# Substitutions in a minibinder against an alphaproteobacterial cupin

The target was a cupin from Alphaproteobacteria.

Target sequence: MASKTWQGHAFSISHSDGNGTTDGGFTGGLRAFFEYRNLGIDTATKGAYAANVIRAVPGRHAEGEWHVHELDFQMIYILQGWVIFEYEHEGEMTFRSGSAALQPPGIRHREIRHSDDLELIEITSPARFNTKVVPSPGNS

Starting binder sequence: MDLEDISEEDRREIERLADEAPEEEIRAARKQFLDNFGVPLPPEVSPAEVVIYAIANYFAGKEDGEAFLANLDKFESVEDVVFNLFRLI

The two are predicted to dock like this:
Amino acid sequence: MASKTWQGHAFSISHSDGNGTTDGGFTGGLRAFFEYRNLGIDTATKGAYAANVIRAVPGRHAEGEWHVHELDFQMIYILQGWVIFEYEHEGEMTFRSGSAALQPPGIRHREIRHSDDLELIEITSPARFNTKVVPSPGNS
Amino acid sequence: MDLEDISEEDRREIERLADEAPEEEIRAARKQFLDNFGVPLPPEVSPAEVVIYAIANYFAGKEDGEAFLANLDKFESVEDVVFNLFRLI
């Protein structure tokens, strides 16, 4: 039975209790430094969008690599804790609870550091996209 | 991470995923390898080897390769492995 859709999108909800799971619906171990809770948007929109809550694994750090994403849209919103990103042309930015950023397609950026309690939501379009590690823009 | 650091158990899991992968997923993985490492893989490199080489090259000189491999059973496809290999915010 096909789900009802509105312009191709299904109704979808996700509860922070992970629909009764003990881990709150977070998938650990995809990368050593973050856990992800998939909000079901990729399925509901057939890959047009994705949304994930991302939280830090305490004591672990992202690799700090400069990179770009080949996508149309990427937004983050900080739910708790803090993160420091560096962006070409914009410099270092510290984001705290309530901060939001649009990361434009192809902007070179990297994470410098984050708090152990960092939690944020990331929204992208499309749901799956290529990422390329790139040289630092300052010296290349 | 050297190729020798990838256990036979992990290789079998990657082979299982690669055996199930549609051709377009393997082409995308080859493209992402070229884009990130600057060298195309020869056509005789098998689908499983494409994934193995991507993991080994990405984690060369990095600390989290073993953790990534320990969670191979959480990935459902070659596309899933490759997406999460390069998953940065």

All structures and effects on binding described here were computed, and none was measured in an experiment.

## 1. Arg87 to Met

Arg87, in the binder's C-terminal tail, lay against target Tyr36 and made a backbone hydrogen bond to target Arg31. Changing it to Met was expected to hurt, so the starting design remained the current lead. Met still reached Tyr36, and binder Phe68 gained contact with Arg31, but the hydrogen bond disappeared. This site may prefer arginine's charged, polar tip.

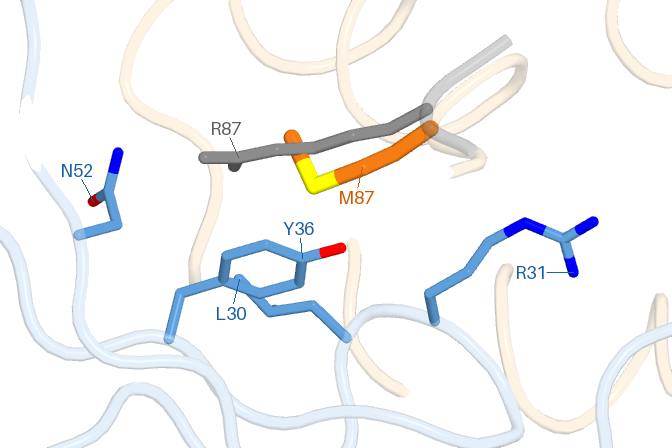
Arg87 to Met, with the old side chain in gray, the new one in orange, and target Leu30, Arg31, Tyr36 and Asn52 in blue. Throughout, dashed lines are the polar contacts of just the one model drawn; only those that persist from model to model count as bonds in the text.

## 2. Lys62 to Ile

Binder loop residue Lys62 touched target Glu63 and formed a salt bridge with target Glu65. Ile in its place was expected to hurt. It made no lasting contact with the target, probably because a short hydrocarbon side chain offers nothing to two acidic neighbors.

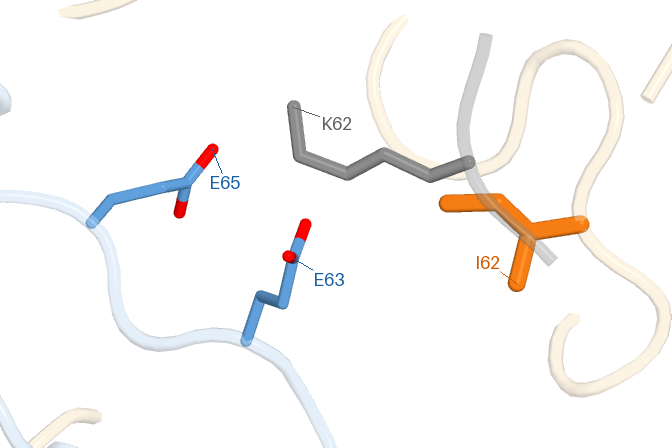
Lys62 to Ile beside target Glu63 and Glu65.

## 3. Asn84 to His and Leu88 to Phe

Asn84, in binder helix 5, only grazed target Leu30 and Arg31, while tail residue Leu88 rested on target His67 and hydrogen-bonded through its backbone to target His69. Together, the substitutions were expected to hurt.

His84 settled against Leu30, and Phe88 touched target His67, Thr131 and Val133 but lost the bond to His69. Binder Arg87 gained a salt bridge to target Glu122 and lost its bond to Arg31, and binder Tyr58 lost its bond to target Glu65. The added bulk may have displaced the tail, though neither substitution could be blamed individually.

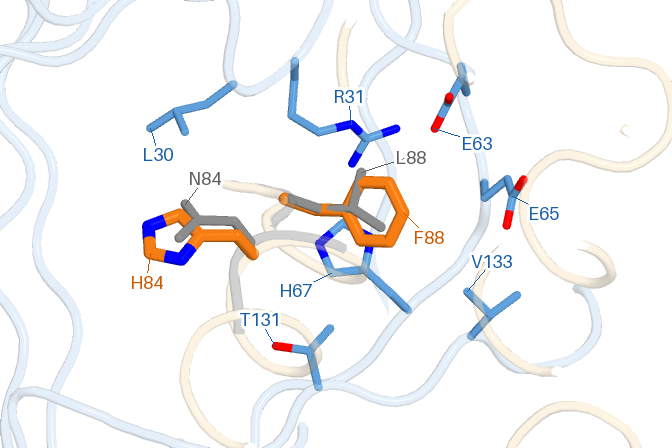
Asn84 to His and Leu88 to Phe, with target residues including Leu30, His67, Thr131 and Val133.

## 4. Glu79 to Leu

In binder helix 5, Glu79 formed a salt bridge with target Arg128. The switch to Leu was expected to hurt. Leu had no stable partner on the target, and new hydrogen bonds from binder Gln32 and Asp35 to target Asn130 apparently did not make up for the missing charge pair.

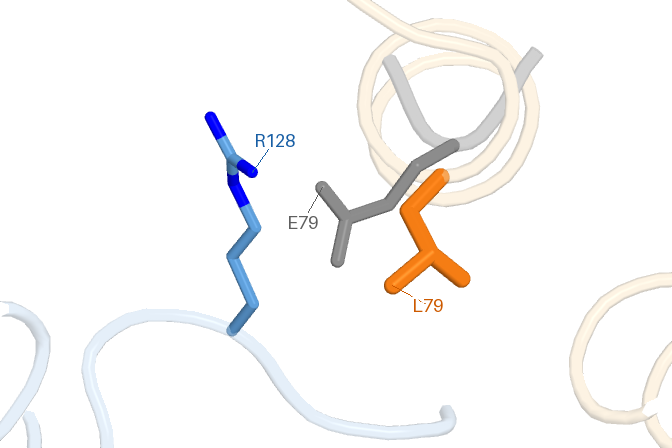
Glu79 to Leu near target Arg128.

## 5. Ala54 to Leu and Ala67 to His

Ala54, in binder helix 3, had no regular contact with the target, and Ala67, in helix 4, just brushed target Gly29 and Ala32. This pair was expected to help, and the variant became the current lead.

Leu54 stayed off the interface, whereas binder His67 lay across target Gly29, Arg31 and Ala32 and hydrogen-bonded to the Gly29 backbone. Elsewhere, binder Asn36 and Arg87 each lost a hydrogen bond. Better coverage of the target loop was a plausible reason for the gain, but Leu54 could also have contributed from within the binder.

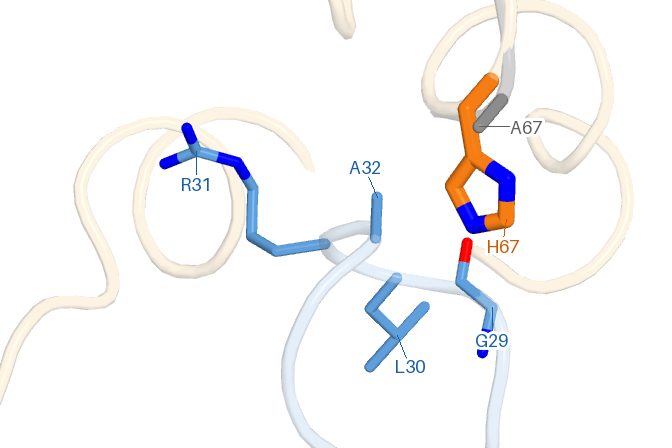
Ala67 to His alongside target Gly29, Leu30, Arg31 and Ala32.

## 6. Arg87 to Val

In the current lead, binder Arg87 still leaned on target Tyr36. Val was expected to hurt severely. It also touched Tyr36, so the contacts did not explain the drop. A short, branched, uncharged side chain may be a particularly poor stand-in for arginine here.

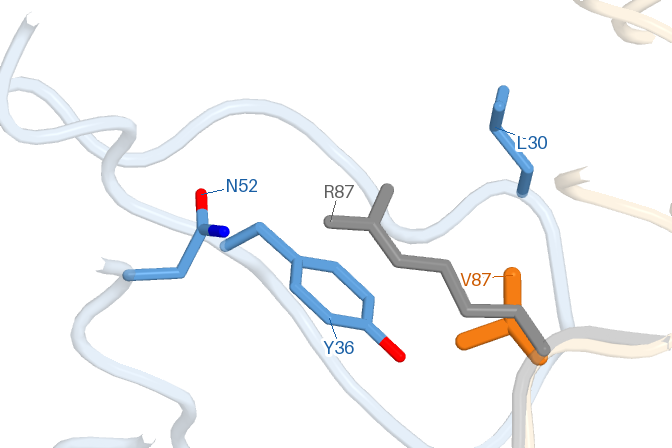
Arg87 to Val with target Leu30, Tyr36 and Asn52.

## 7. Leu85 to Ile

Leu85, in binder helix 5, made a backbone hydrogen bond to target Arg31. Its isomer Ile was expected to help and was carried forward with Leu54 and His67.

The backbone bond persisted. Binder Asn36 regained its hydrogen bond to the target Thr131 backbone as binder Gln32 lost its own, and binder Glu79 nestled against target Arg128. Binder His67 gave up its bond to target Gly29 and its contact with Arg31. Since Ile added no direct contact, its branching may have adjusted how the helix sat.

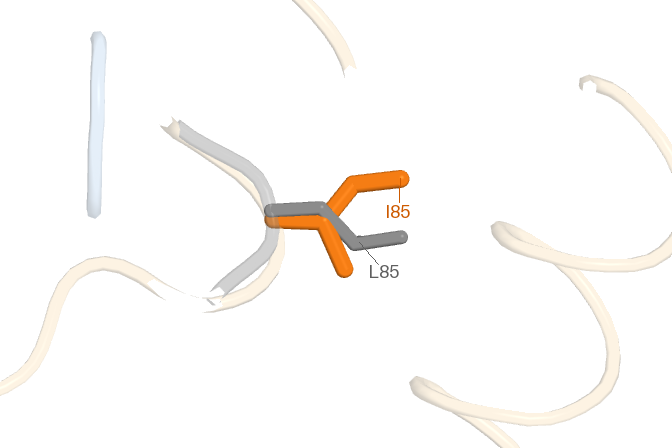
Leu85 to Ile, with no target residue near enough to be drawn.

## 8. Asn71 to Ser and Ile89 to Phe

Asn71, in binder helix 4, touched target Gly29. The binder's last residue, Ile89, sat among target Phe34, Ile54, Phe85 and Leu120, with its backbone hydrogen-bonded to target His67 and His109. The double substitution was expected to hurt.

Ser71 bonded to the Gly29 backbone and Phe89 kept all of isoleucine's partners, but binder Lys62, Glu79 and Asn84 lost packing contacts. A larger residue in the pocket may have shifted the binder, although Ser71 could have shared the responsibility.

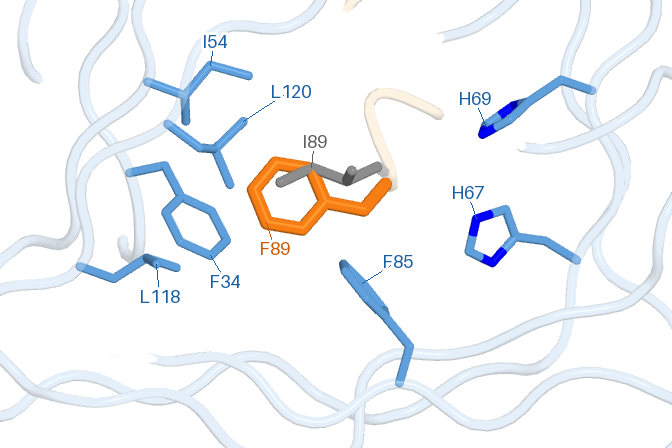
Ile89 to Phe among target residues including Phe34, Ile54, Phe85 and Leu120.

## 9. Asn84 to Asp

Binder Asn84 now rested against target Leu30. Asp at this position was expected to hurt. It kept the contact and added a hydrogen bond to the Leu30 backbone, but binder Asn71 left target Gly29 and binder Lys74 lost its bond to the target Gly28 backbone. The new charge may have disturbed the neighboring hold on this loop.

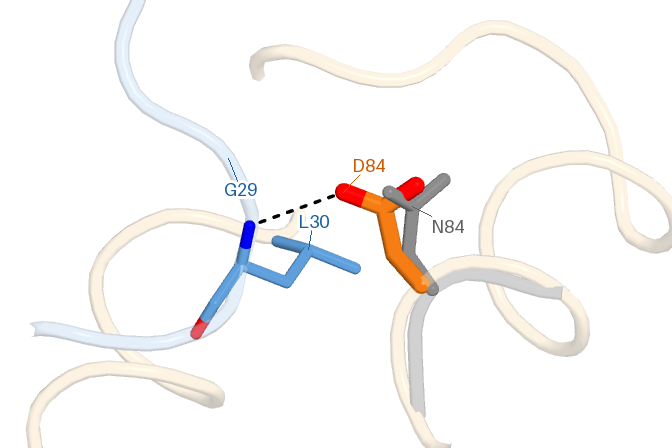
Asn84 to Asp next to target Gly29 and Leu30.

## 10. Ile89 to Asn

Binder Ile89 occupied the pocket lined by target Phe34, Ile54, Phe85 and Leu120. Replacing it with Asn was expected to hurt. Asn retained the backbone hydrogen bonds and touched both phenylalanines, but no longer met Ile54 or Leu120. A polar amide probably suited this greasy pocket poorly.

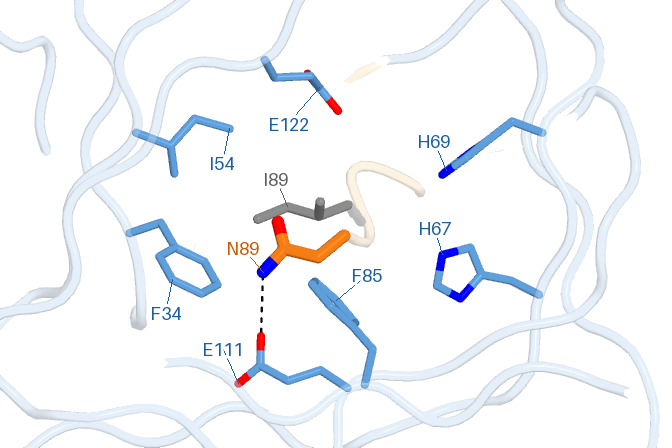
Ile89 to Asn, with target residues including Phe34, Ile54, His67 and Phe85.

## 11. Phe86 to Leu

Phe86, at the end of binder helix 5, lay on target Thr131. The Leu substitution was expected to hurt. Leu still touched Thr131, but binder Gln32 left target Asn130 and binder Asn36 lost its bond to the Thr131 backbone. The aromatic ring may have helped seat helix 2 along this target strand.

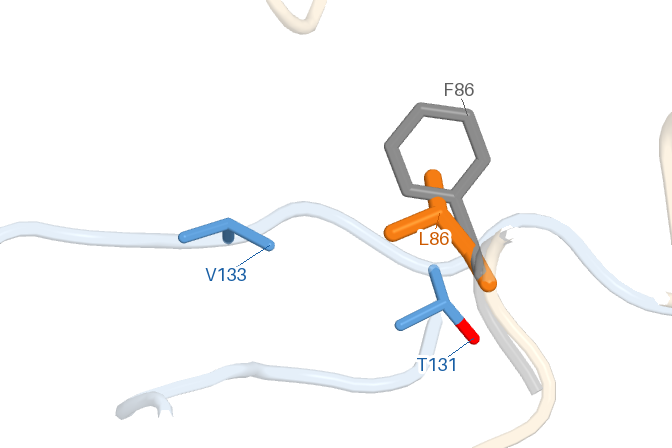
Phe86 to Leu by target Thr131 and Val133.

## 12. Arg87 to Leu

This variant put Leu in place of binder Arg87, the neighbor of target Tyr36. It was expected to hurt. Leu touched both Tyr36 and target Arg31, and binder His67 recovered its bond to target Gly29, while binder Glu79 lost packing against target Arg128. As with Met and Val, hydrophobic contact seemed unable to replace arginine.

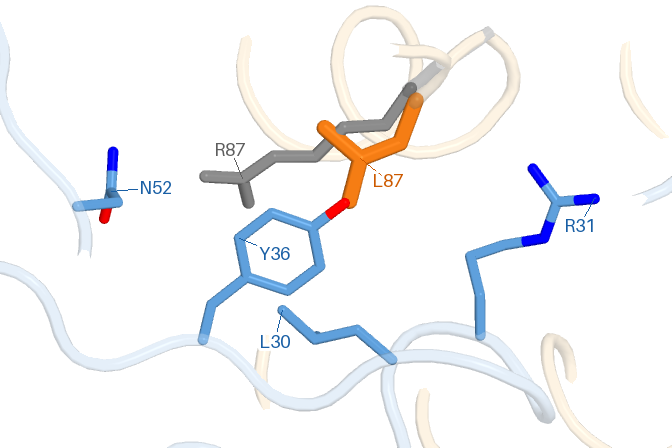
Arg87 to Leu near target Leu30, Arg31, Tyr36 and Asn52.

## 13. Asn71 to His and Arg87 to Lys

Binder Asn71 touched target Gly29, and binder Arg87 touched target Tyr36. Changing both was expected to hurt. His71 had no persistent target contact, while Lys87 kept the Tyr36 contact and the positive charge. The cost could have come from leaving Gly29, from losing arginine's flat guanidinium group, or from both.

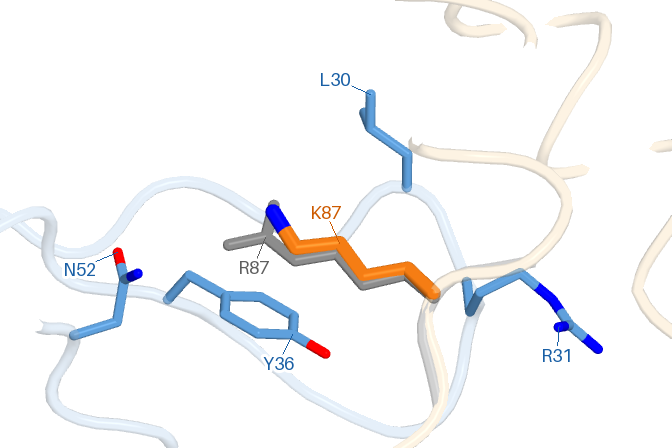
Arg87 to Lys with target Leu30, Arg31, Tyr36 and Asn52.

## 14. Tyr53 to Arg and Asn84 to Glu

Tyr53, in binder helix 3, had no consistent target partner, and binder Asn84 adjoined target Leu30. The combination was expected to hurt.

Arg53 found no partner either, and Glu84 stayed on Leu30. Binder His67 and Phe68 made new contacts with the target loop, but binder Asn71 and Lys74 let go of target Gly29 and Gly28. Asp84 had brought the same losses, suggesting that an acid was unwelcome here, though Arg53 may also have mattered.

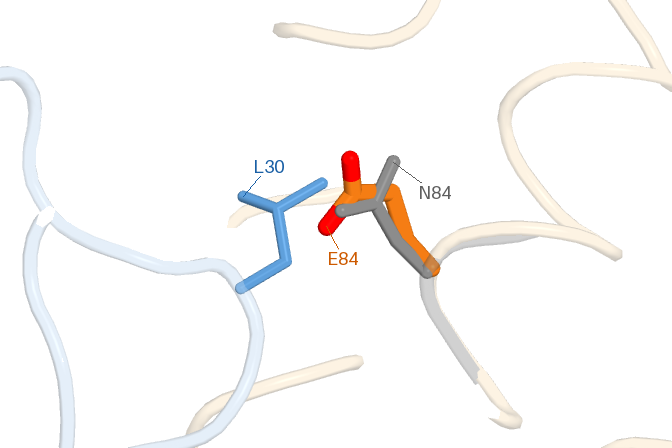
Asn84 to Glu beside target Leu30.

## 15. Phe86 to Leu and Arg87 to Asn

These adjacent binder residues contacted target Thr131 and Tyr36, respectively. Substituting both was expected to hurt a great deal. Leu86 touched Thr131 and target Val133, and Asn87 added a hydrogen bond to Tyr36, while binder Asn36 again lost its bond to Thr131. Leu86 alone had been less damaging, so shortening residue 87 probably deepened the loss.

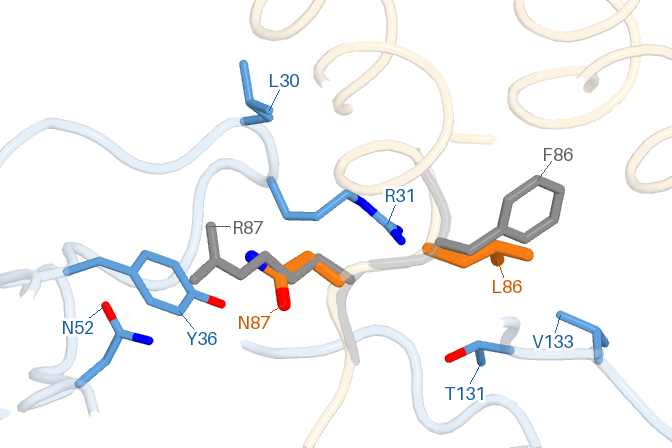
Phe86 to Leu and Arg87 to Asn, with target residues including Tyr36, Thr131 and Val133.

## 16. His67 to Phe

In the current lead, binder His67 covered target Gly29 and Ala32. Phe was expected to help, and this variant, still carrying Leu54 and Ile85, took over as the current lead. The new ring kept both contacts and also reached target Arg31. A slightly larger, less polar face probably fitted better against the loop.

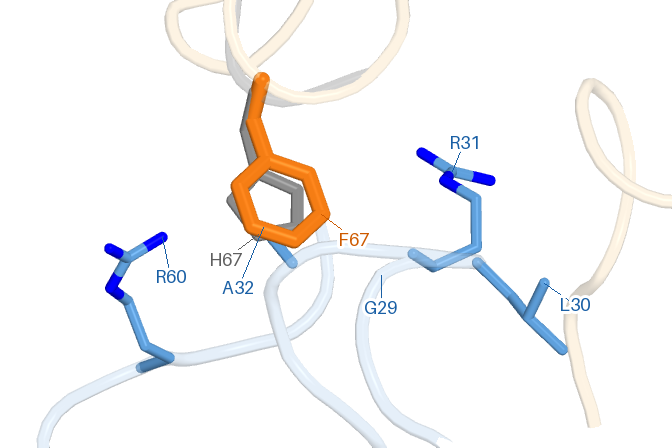
Binder His67 to Phe with target Gly29, Leu30, Arg31, Ala32 and Arg60.

## 17. Phe75 to Leu

Phe75, in the loop between binder helices 4 and 5, pressed against target Leu30. Introducing Leu was expected to hurt. The Leu30 contact survived and binder Phe59 met target Arg31, but binder Glu79 and Ile89 lost packing against target Arg128 and Leu120, respectively. The ring may have helped position helix 5 and the tail.

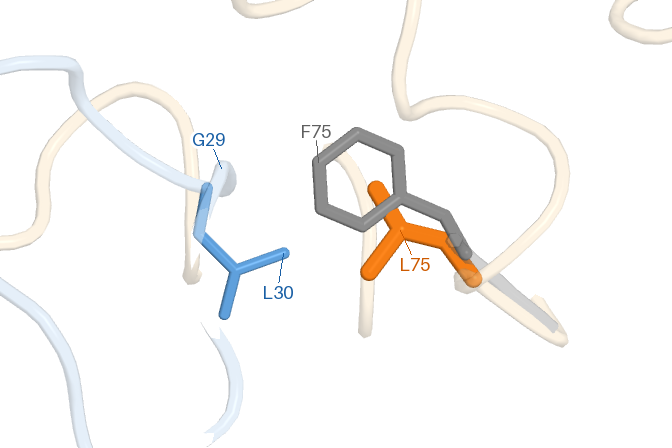
Phe75 to Leu next to target Gly29 and Leu30.

## 18. Ile85 to Asp

Binder Ile85 engaged target Arg31 through a backbone hydrogen bond. Asp was expected to hurt badly. The complex could not be modeled reliably, so its contacts were unknown. Both Leu and Ile had been accommodated here, which suggested that a charge might disrupt hydrophobic packing around helix 5.

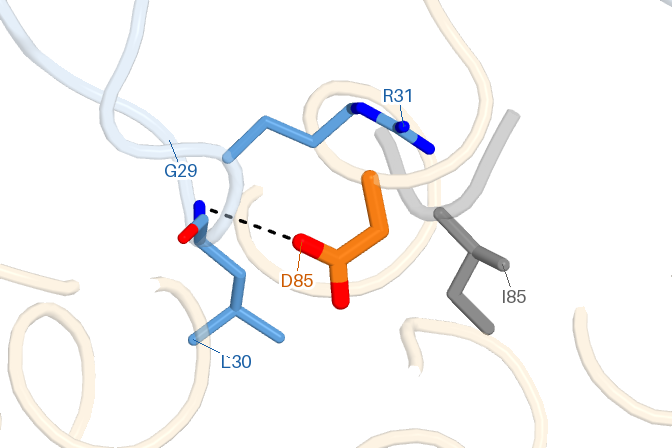
Ile85 to Asp with target Gly29, Leu30 and Arg31.

## 19. Gln32 to Ser

Gln32, in binder helix 2, lay against target Asn130. Ser was expected to make little difference, and the current lead was retained. Ser only skimmed Asn130, but binder Asp35 hydrogen-bonded to that residue and binder Phe86 reached target Val133, perhaps offsetting the loss.

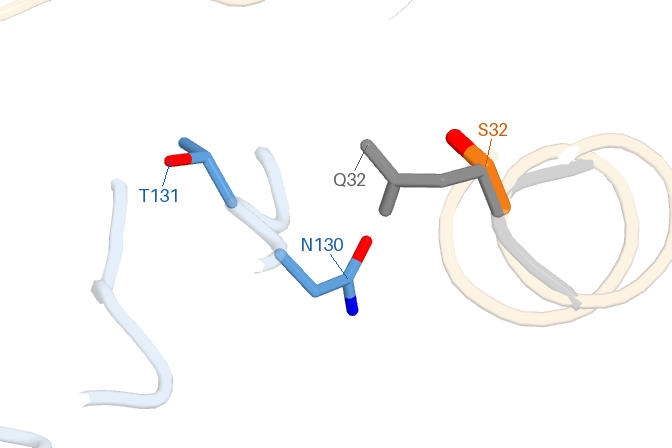
Gln32 to Ser near target Asn130 and Thr131.

## The best design

Variant 16 was the best overall. Its three differences from the start were Ala54 to Leu, Ala67 to Phe and Leu85 to Ile. Together they were expected to help greatly, and the interface was modeled with confidence.

Final binder sequence: MDLEDISEEDRREIERLADEAPEEEIRAARKQFLDNFGVPLPPEVSPAEVVIYLIANYFAGKEDGEFFLANLDKFESVEDVVFNIFRLI

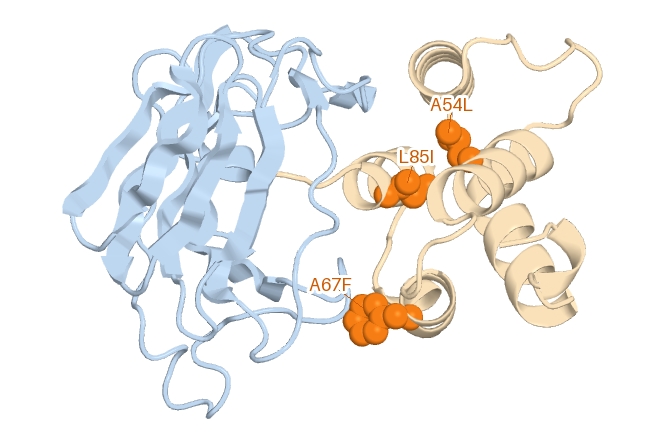
The final complex, with the target in pale blue, the binder in pale orange and the substituted side chains as orange spheres.

## What the predictions favored

In the binder's tail, the predictions favored Ile89 in the hydrophobic pocket of target Phe34, Ile54, Phe85 and Leu120, with the backbones of Leu88 and Ile89 bonded to target histidines. Arg was preferred at binder position 87, beside target Tyr36.

Along the target loop from Gly28 to Ala32, they favored aromatic rings at binder positions 67 and 75, neutral Asn at 84 and branched, hydrophobic Ile at 85. Binder Phe86 and Asn36 held the target strand around Thr131. Complementary charges completed the interface, pairing binder Lys62 with target Glu65, binder Asp64 with target Arg31, and binder Glu79 and Asp80 with target Arg128.

The predictions weighed most heavily against Asp at binder position 85 and short side chains at 87. They also disfavored acids at 84, a polar residue at 89, Leu in place of the rings at 75 and 86, and hydrophobic replacements for the charges at 62 and 79.